Side-chain replacements in a nanobody against 2-dehydropantoate 2-reductase

The target is 2-dehydropantoate 2-reductase from a Synergistaceae bacterium, possibly a single domain of the enzyme.

Target sequence: MEDFFLRTGIEYDIPEDMITSLWKKFMMNTGLNQTSAILGFTYGMMQRSPSARALMRSAMEEAAAAAGAEGISLGTREIDDCFRIMDMLGAEGKTSMLQDIEARRLTEVEAFAGTVVDIADRHGLAVPVNRTYLRQIRAMEESF

The binder is a 112-residue nanobody, and both chains are numbered sequentially, without an antibody numbering scheme.

Starting nanobody: EVQLVESGGGLVQAGGSLRLSCVASGIDVSSSRLAWYRQPPGNERDWVATILRDRTAYADSVKGRFTVSRDNAKNTLYLQMNSLEPEDTATYYCWDADNDIWGQGTLVTVSS

Here is the predicted structure of the unmutated complex.
Amino acid sequence: MEDFFLRTGIEYDIPEDMITSLWKKFMMNTGLNQTSAILGFTYGMMQRSPSARALMRSAMEEAAAAAGAEGISLGTREIDDCFRIMDMLGAEGKTSMLQDIEARRLTEVEAFAGTVVDIADRHGLAVPVNRTYLRQIRAMEESF
Amino acid sequence: EVQLVESGGGLVQAGGSLRLSCVASGIDVSSSRLAWYRQPPGNERDWVATILRDRTAYADSVKGRFTVSRDNAKNTLYLQMNSLEPEDTATYYCWDADNDIWGQGTLVTVSS
């Protein structure tokens, strides 16, 4: 509703803050959803694990670099915002990707790590964390 | 040699339906990890759906409207697209993840 209201005011234009917000959501999903799904962690476990947080940050840094290659500036501030959002989530909650893994459903890994890897390959960027995540999650899916 | 050939694209009015086909050679669609992607004009490719054996996954934007299926006898992957919207306008590609092979794409245009 709110997004439609903004679009109605600027017919065919997408506001720059909306584009950045979409990429920030992509970055957060790439870091949080994939890390939690691989580890089997609830939000609370992600919140309390310095090592899981370090993994999440590394994955998001690669997503931010991919965004930069596409002309979208995401930096430390945006990454820190993603952590602030995660830190407010209910500790017992689970990401949709972890729920997919637990239900033995195929995940959205192609939309996240797959996209990061695709962009990186086209621009000559190194994205080893997301490439590893892509392989790990695909391997889990193949076991279902 | 792996080849993927998409067909079935065209012009359709909003609310309409199309079925895309992807005929494969050099792989067995029954056991391969296959996906549909789409590239809107002037934009990046977006993931649409994945199929692996008896399981599927869909992007939120198409869930409930699009269905992936296959015909193993024809070695063909399908994308049934219902309730089409102008935002679905794109070139649609099938992709073999294991070999990193893309088809040539088929254009779908959804008009108001």

The site on the target is rich in charged residues. It includes a loop bearing R104, L106 and E108, helical residues such as E110, R122, R138, E141 and E142, and the terminal F144. All structures and binding effects here are computed predictions, with no experimental measurement behind them. Each variant is built on and compared with the template, the best design so far.

1. R55I, in CDR2, makes computed binding go down sharply. In the template, the binder's R55 hydrogen-bonds to the backbone of target R104 and lies against L106 and F144. With isoleucine, the model cannot place the nanobody reliably. Arginine probably suits this spot by combining a long packing surface with a hydrogen-bonding tip, despite the like charge on R104.

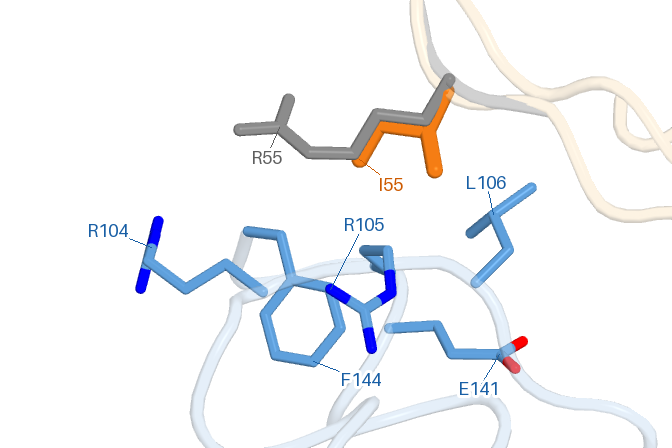
R55I near target R104, L106 and F144, overlaid on the template's pose, with the old side chain gray, the new one orange and target residues blue. Throughout, dashed lines are the polar contacts of just the one model drawn; the text goes by what most predictions agree on, which may be fewer bonds.

2. L52I, also in CDR2, underperforms badly in silico. Leucine rests against target L106 and E142, whereas its isomer yields no dependable pose. The two are similarly hydrophobic, so shape is the likely cause: isoleucine branches right beside the backbone.

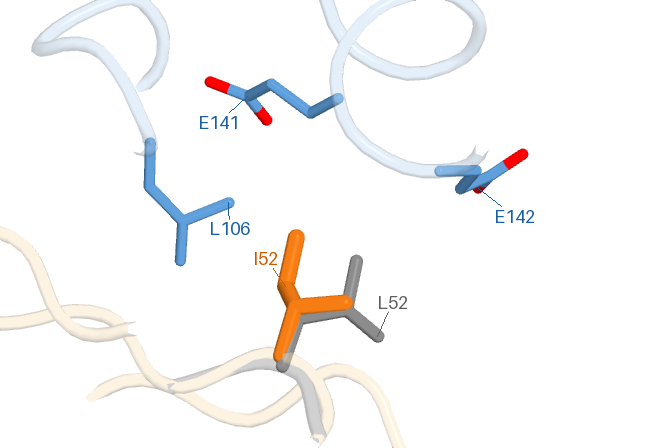
L52I on the template's pose, with target L106, E141 and E142.

3. With R53N in CDR2, the modelled interaction gets much weaker. The arginine hydrogen-bonds to the backbone of target E142, and without it the docking becomes uncertain. Asparagine can also donate hydrogen bonds, but may lack the reach and positive charge that suit this acidic helix end.

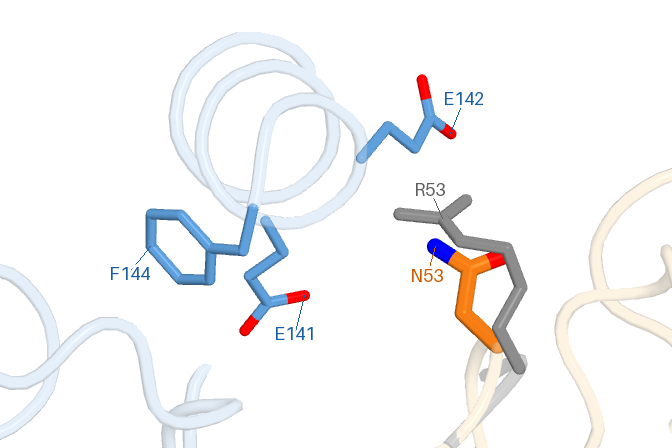
R53N near target E141, E142 and F144, overlaid on the template's pose.

4. L52Y/R53N/A57V, all in CDR2, is far less likely to bind, by the model. Tyrosine keeps leucine's contacts with target L106 and E142, and valine touches T107 as well as alanine's partner L106. However, N53 finds no lasting partner, the pose shifts, and the binder's T50 leaves L106. R53N is harmful alone, so it may be enough to explain the loss.

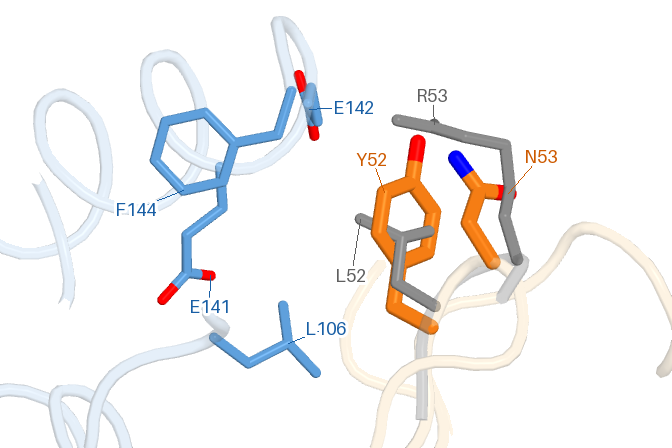
L52Y and R53N beside target L106, E141, E142 and F144.

5. Y58R, in CDR2, causes the modelled interface to deteriorate severely. The tyrosine only grazes target E108, and an arginine might seem a natural partner for that acid, yet no reliable complex emerges. So faint an original contact does not explain the result.

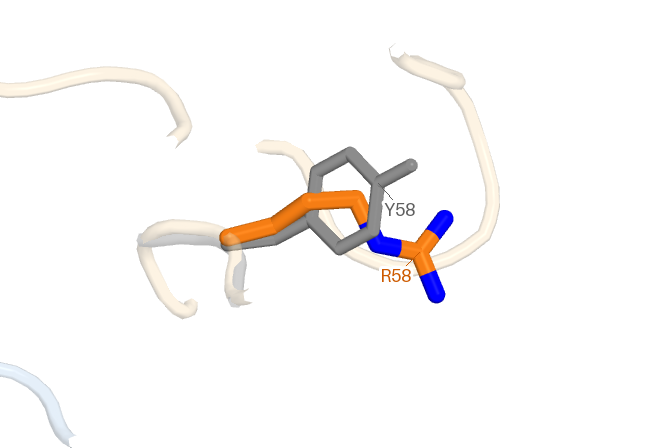
Y58R on the template's pose, with no target residue near enough to draw.

6. T56V/D100S, in CDR2 and CDR3, outperforms the template in silico. Valine brushes target L106 just as threonine does, and position 100 has no steady contact before or after. Elsewhere, the binder's R33 gains a salt bridge to target E110, while T50 loses its packing on L106. Removing a negative charge may help near an acidic surface, but neither replacement is tested alone. Both enter the template.

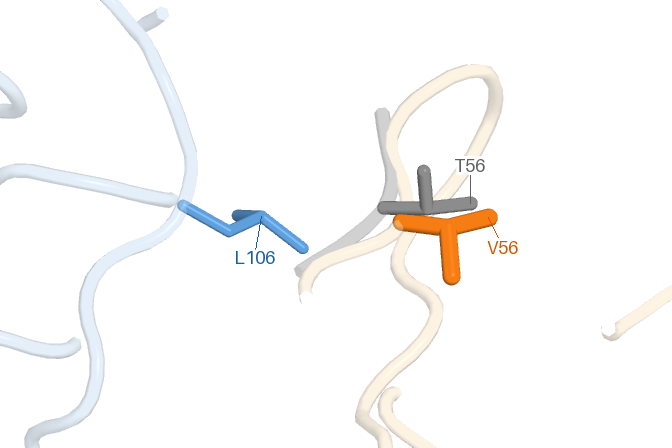
T56V next to target L106.

7. For Y58H/A59G/W95F, spanning CDR2 and CDR3, computed binding goes up. Histidine retains tyrosine's faint contact with target E108, glycine gives up alanine's, and phenylalanine loses tryptophan's light touch on E110 and R138. The gain appears in the framework, where the binder's Y37 now hydrogen-bonds to the backbone of E110. Smaller side chains may let the nanobody settle differently, though none can be credited individually. All three are carried forward.

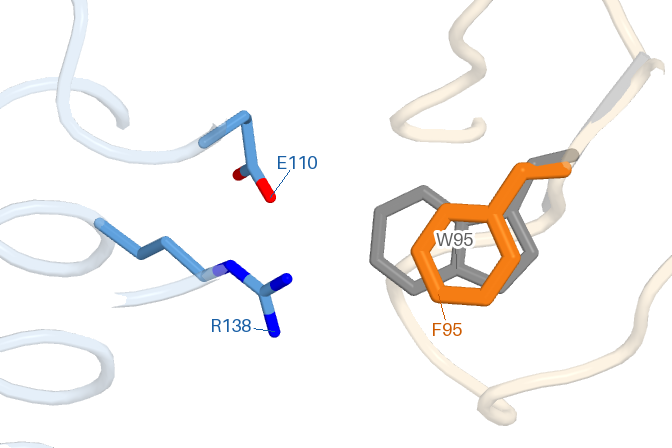
W95F with target E110 and R138.

8. T50H/R55Q, in CDR2, leaves computed binding essentially unchanged. The pose, however, is different. Threonine lightly touches target L106 and E110, whereas histidine lies against Y43 and G93. Glutamine abandons arginine's partners R104, L106 and F144, hydrogen-bonding to the backbone of E92 and K94 and contacting G93 and Q99. A similar outcome can thus conceal a different interface. The template stays as it is.

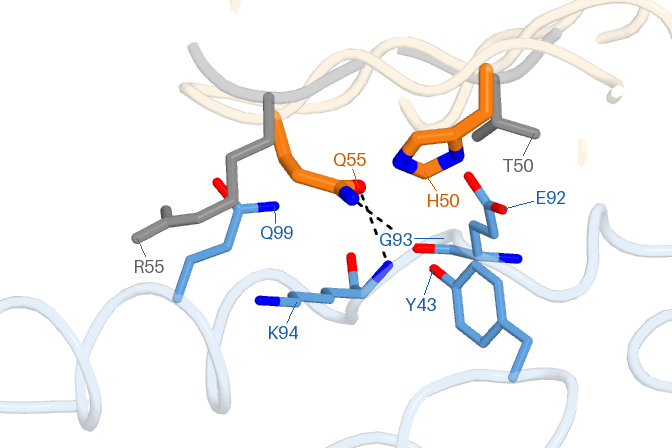
R55Q and T50H with target Y43, E92, G93, K94 and Q99, the earlier binder overlaid on the new pose.

9. I51Q/A97K, in CDR2 and CDR3, makes the modelled interaction much weaker. In the template, I51 scarcely meets target L106, and the backbone of A97 hydrogen-bonds to R138. The variant has no trustworthy pose. Lysine could crowd or repel R138, and glutamine could disturb the nanobody's own packing, but the effects cannot be separated.

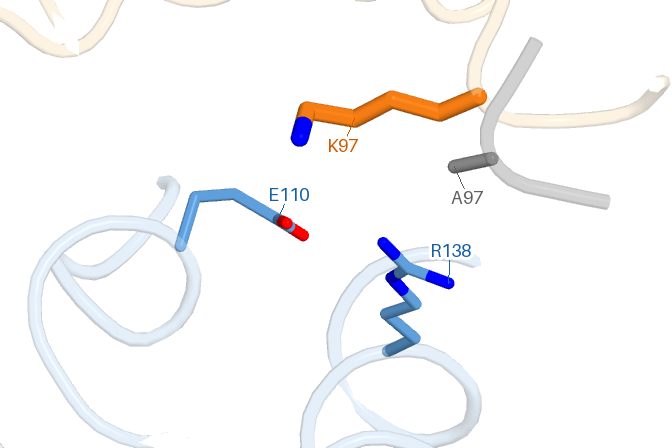
A97K near target E110 and R138.

10. R33H/R55H, in CDR1 and CDR2, is much less likely to bind, by the model. The template's R33 forms salt bridges with target E110, E141 and E142, and also packs against R138 and hydrogen-bonds to its backbone. R55 bonds to the backbone of R104 and F144. Histidine is shorter and mostly uncharged, which plausibly explains why the model no longer settles on a pose.

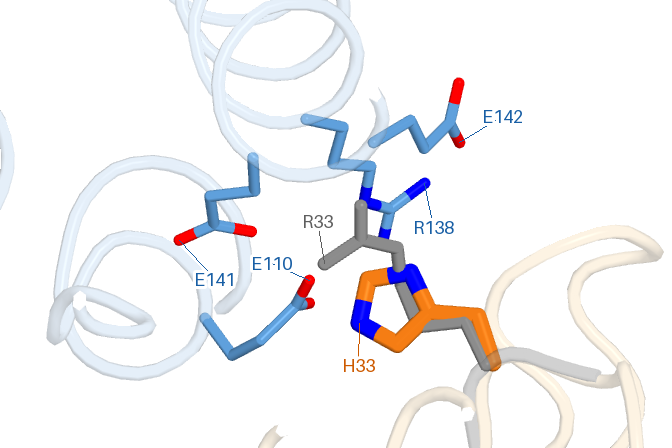
R33H on the template's pose, among target E110, R138, E141 and E142.

11. With I51R/V56L/A57L, all in CDR2, the modelled interface deteriorates greatly. The original residues gather near target L106, with A57 packed against it and the others just touching. After all three are enlarged, no convincing pose remains. Crowding is a reasonable guess, as is the new charge at position 51.

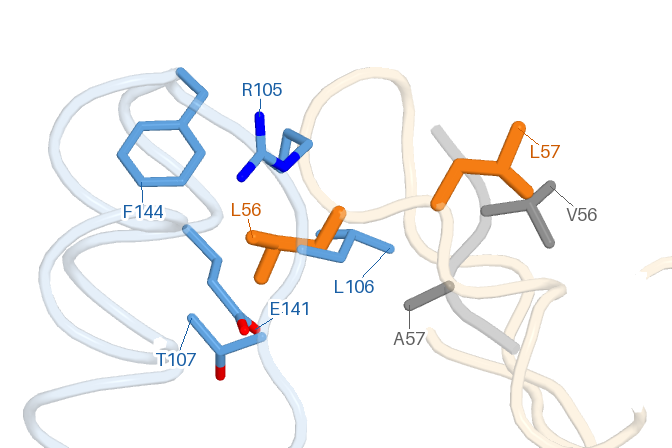
A57L and V56L near target R105, L106 and T107, overlaid on the template's pose.

12. F95K, in CDR3, makes the modelled interaction stronger. Phenylalanine has no steady contact with the target, but lysine forms a salt bridge with its D118. The flexible, positively charged side chain appears to supply a pairing that neither phenylalanine nor the original tryptophan can offer. This variant becomes the template.

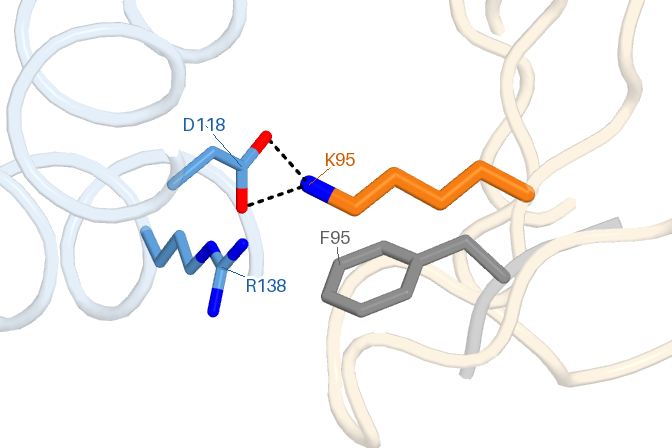
F95K with target D118 and R138.

13. K95W/A97S/S100L, all in CDR3, underperforms by a wide margin in silico. Tryptophan cannot keep lysine's salt bridge to target D118, serine replaces the alanine whose backbone bonds to R138, and leucine fills a position with no steady contact. The pose becomes uncertain. Since earlier templates dock with W95, the other replacements or the combination probably contribute.

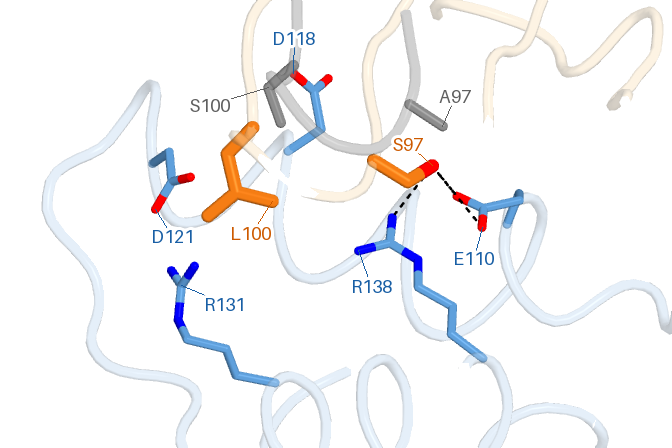
A97S and S100L with target E110, D118, D121, R131 and R138.

14. For I51L/A97F/D98E, in CDR2 and CDR3, computed binding goes down steeply. Position 51 still only skims target L106. Phenylalanine packs on E110 and R138 in place of alanine's backbone hydrogen bond, and glutamate loses aspartate's salt bridge to R138. The pose shifts: the binder's E44 trades packing on E70 for R122 and R55 bonds to the backbone of F144, but the Y37–E110 and K95–D118 links disappear. The new contacts apparently do not repay these losses.

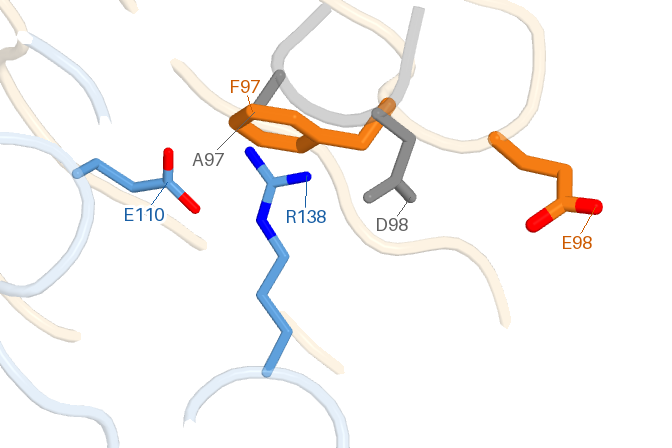
A97F and D98E beside target E110 and R138.

15. R33L/T50I/R53H, in CDR1 and CDR2, leaves the modelled interaction far weaker. Leucine cannot reproduce R33's salt bridges to target E141 and E142, isoleucine adds bulk where T50 meets E110, and histidine may fall short of the E142 backbone that R53 reaches. The model finds no secure placement, plausibly because this acidic patch loses both arginines.

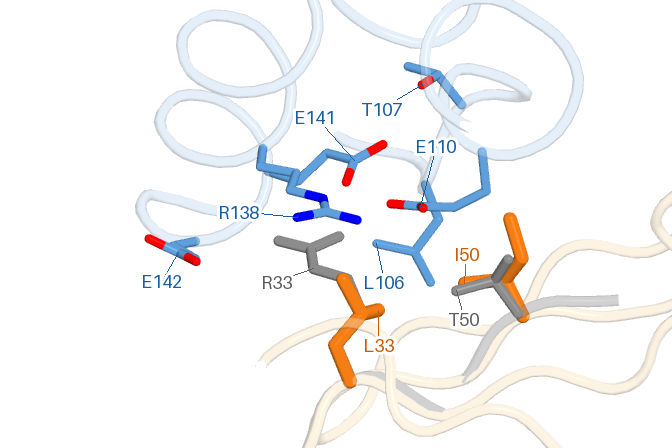
R33L and T50I on the template's pose, with target L106, E110, R138, E141 and E142 among the residues drawn.

The best design overall is variant 12, which carries T56V/Y58H/A59G/W95K/D100S relative to the start. It far outperforms the starting nanobody in silico, and its interface is predicted with confidence.

Final nanobody: EVQLVESGGGLVQAGGSLRLSCVASGIDVSSSRLAWYRQPPGNERDWVATILRDRVAHGDSVKGRFTVSRDNAKNTLYLQMNSLEPEDTATYYCKDADNSIWGQGTLVTVSS

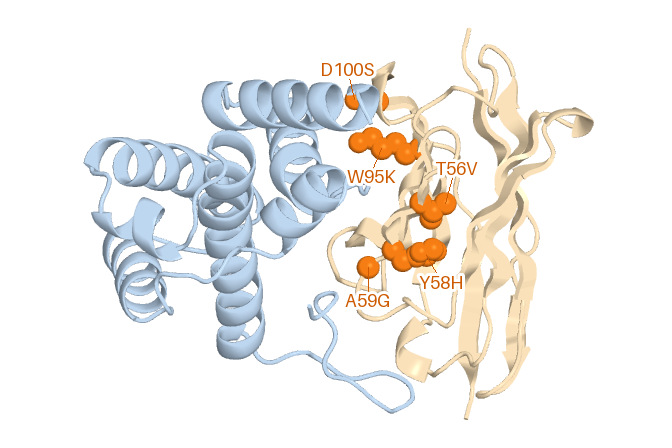
The final complex, with the target pale blue, the binder pale orange and side chains that differ from the start as orange spheres.

The predictions favor long, positively charged binder side chains at the target's acidic patches: R33 for E141 and E142, R53 for the backbone of E142, and K95 for D118. In this pose they also favor R55 against R104, L106 and F144, with L52 and a small A57 packing on L106. Facing target R138, the preferred pair is A97, bonding through its backbone, and D98, forming a salt bridge. The binder's T50 rests on E110, and its framework completes the interface: W47 covers E108, E110 and A111, Y37 bonds to the E110 backbone, and E44 pairs with R122.

The model disfavors shortening the arginines at binder positions 33, 53 and 55, and placing isoleucine at 52 or arginine at 58. Changes at 51 and larger residues at 57 or 97 also fare poorly, although these are tested only in combinations. The predicted gains come from positions that start with little or no target contact, while the central contacts stay in place.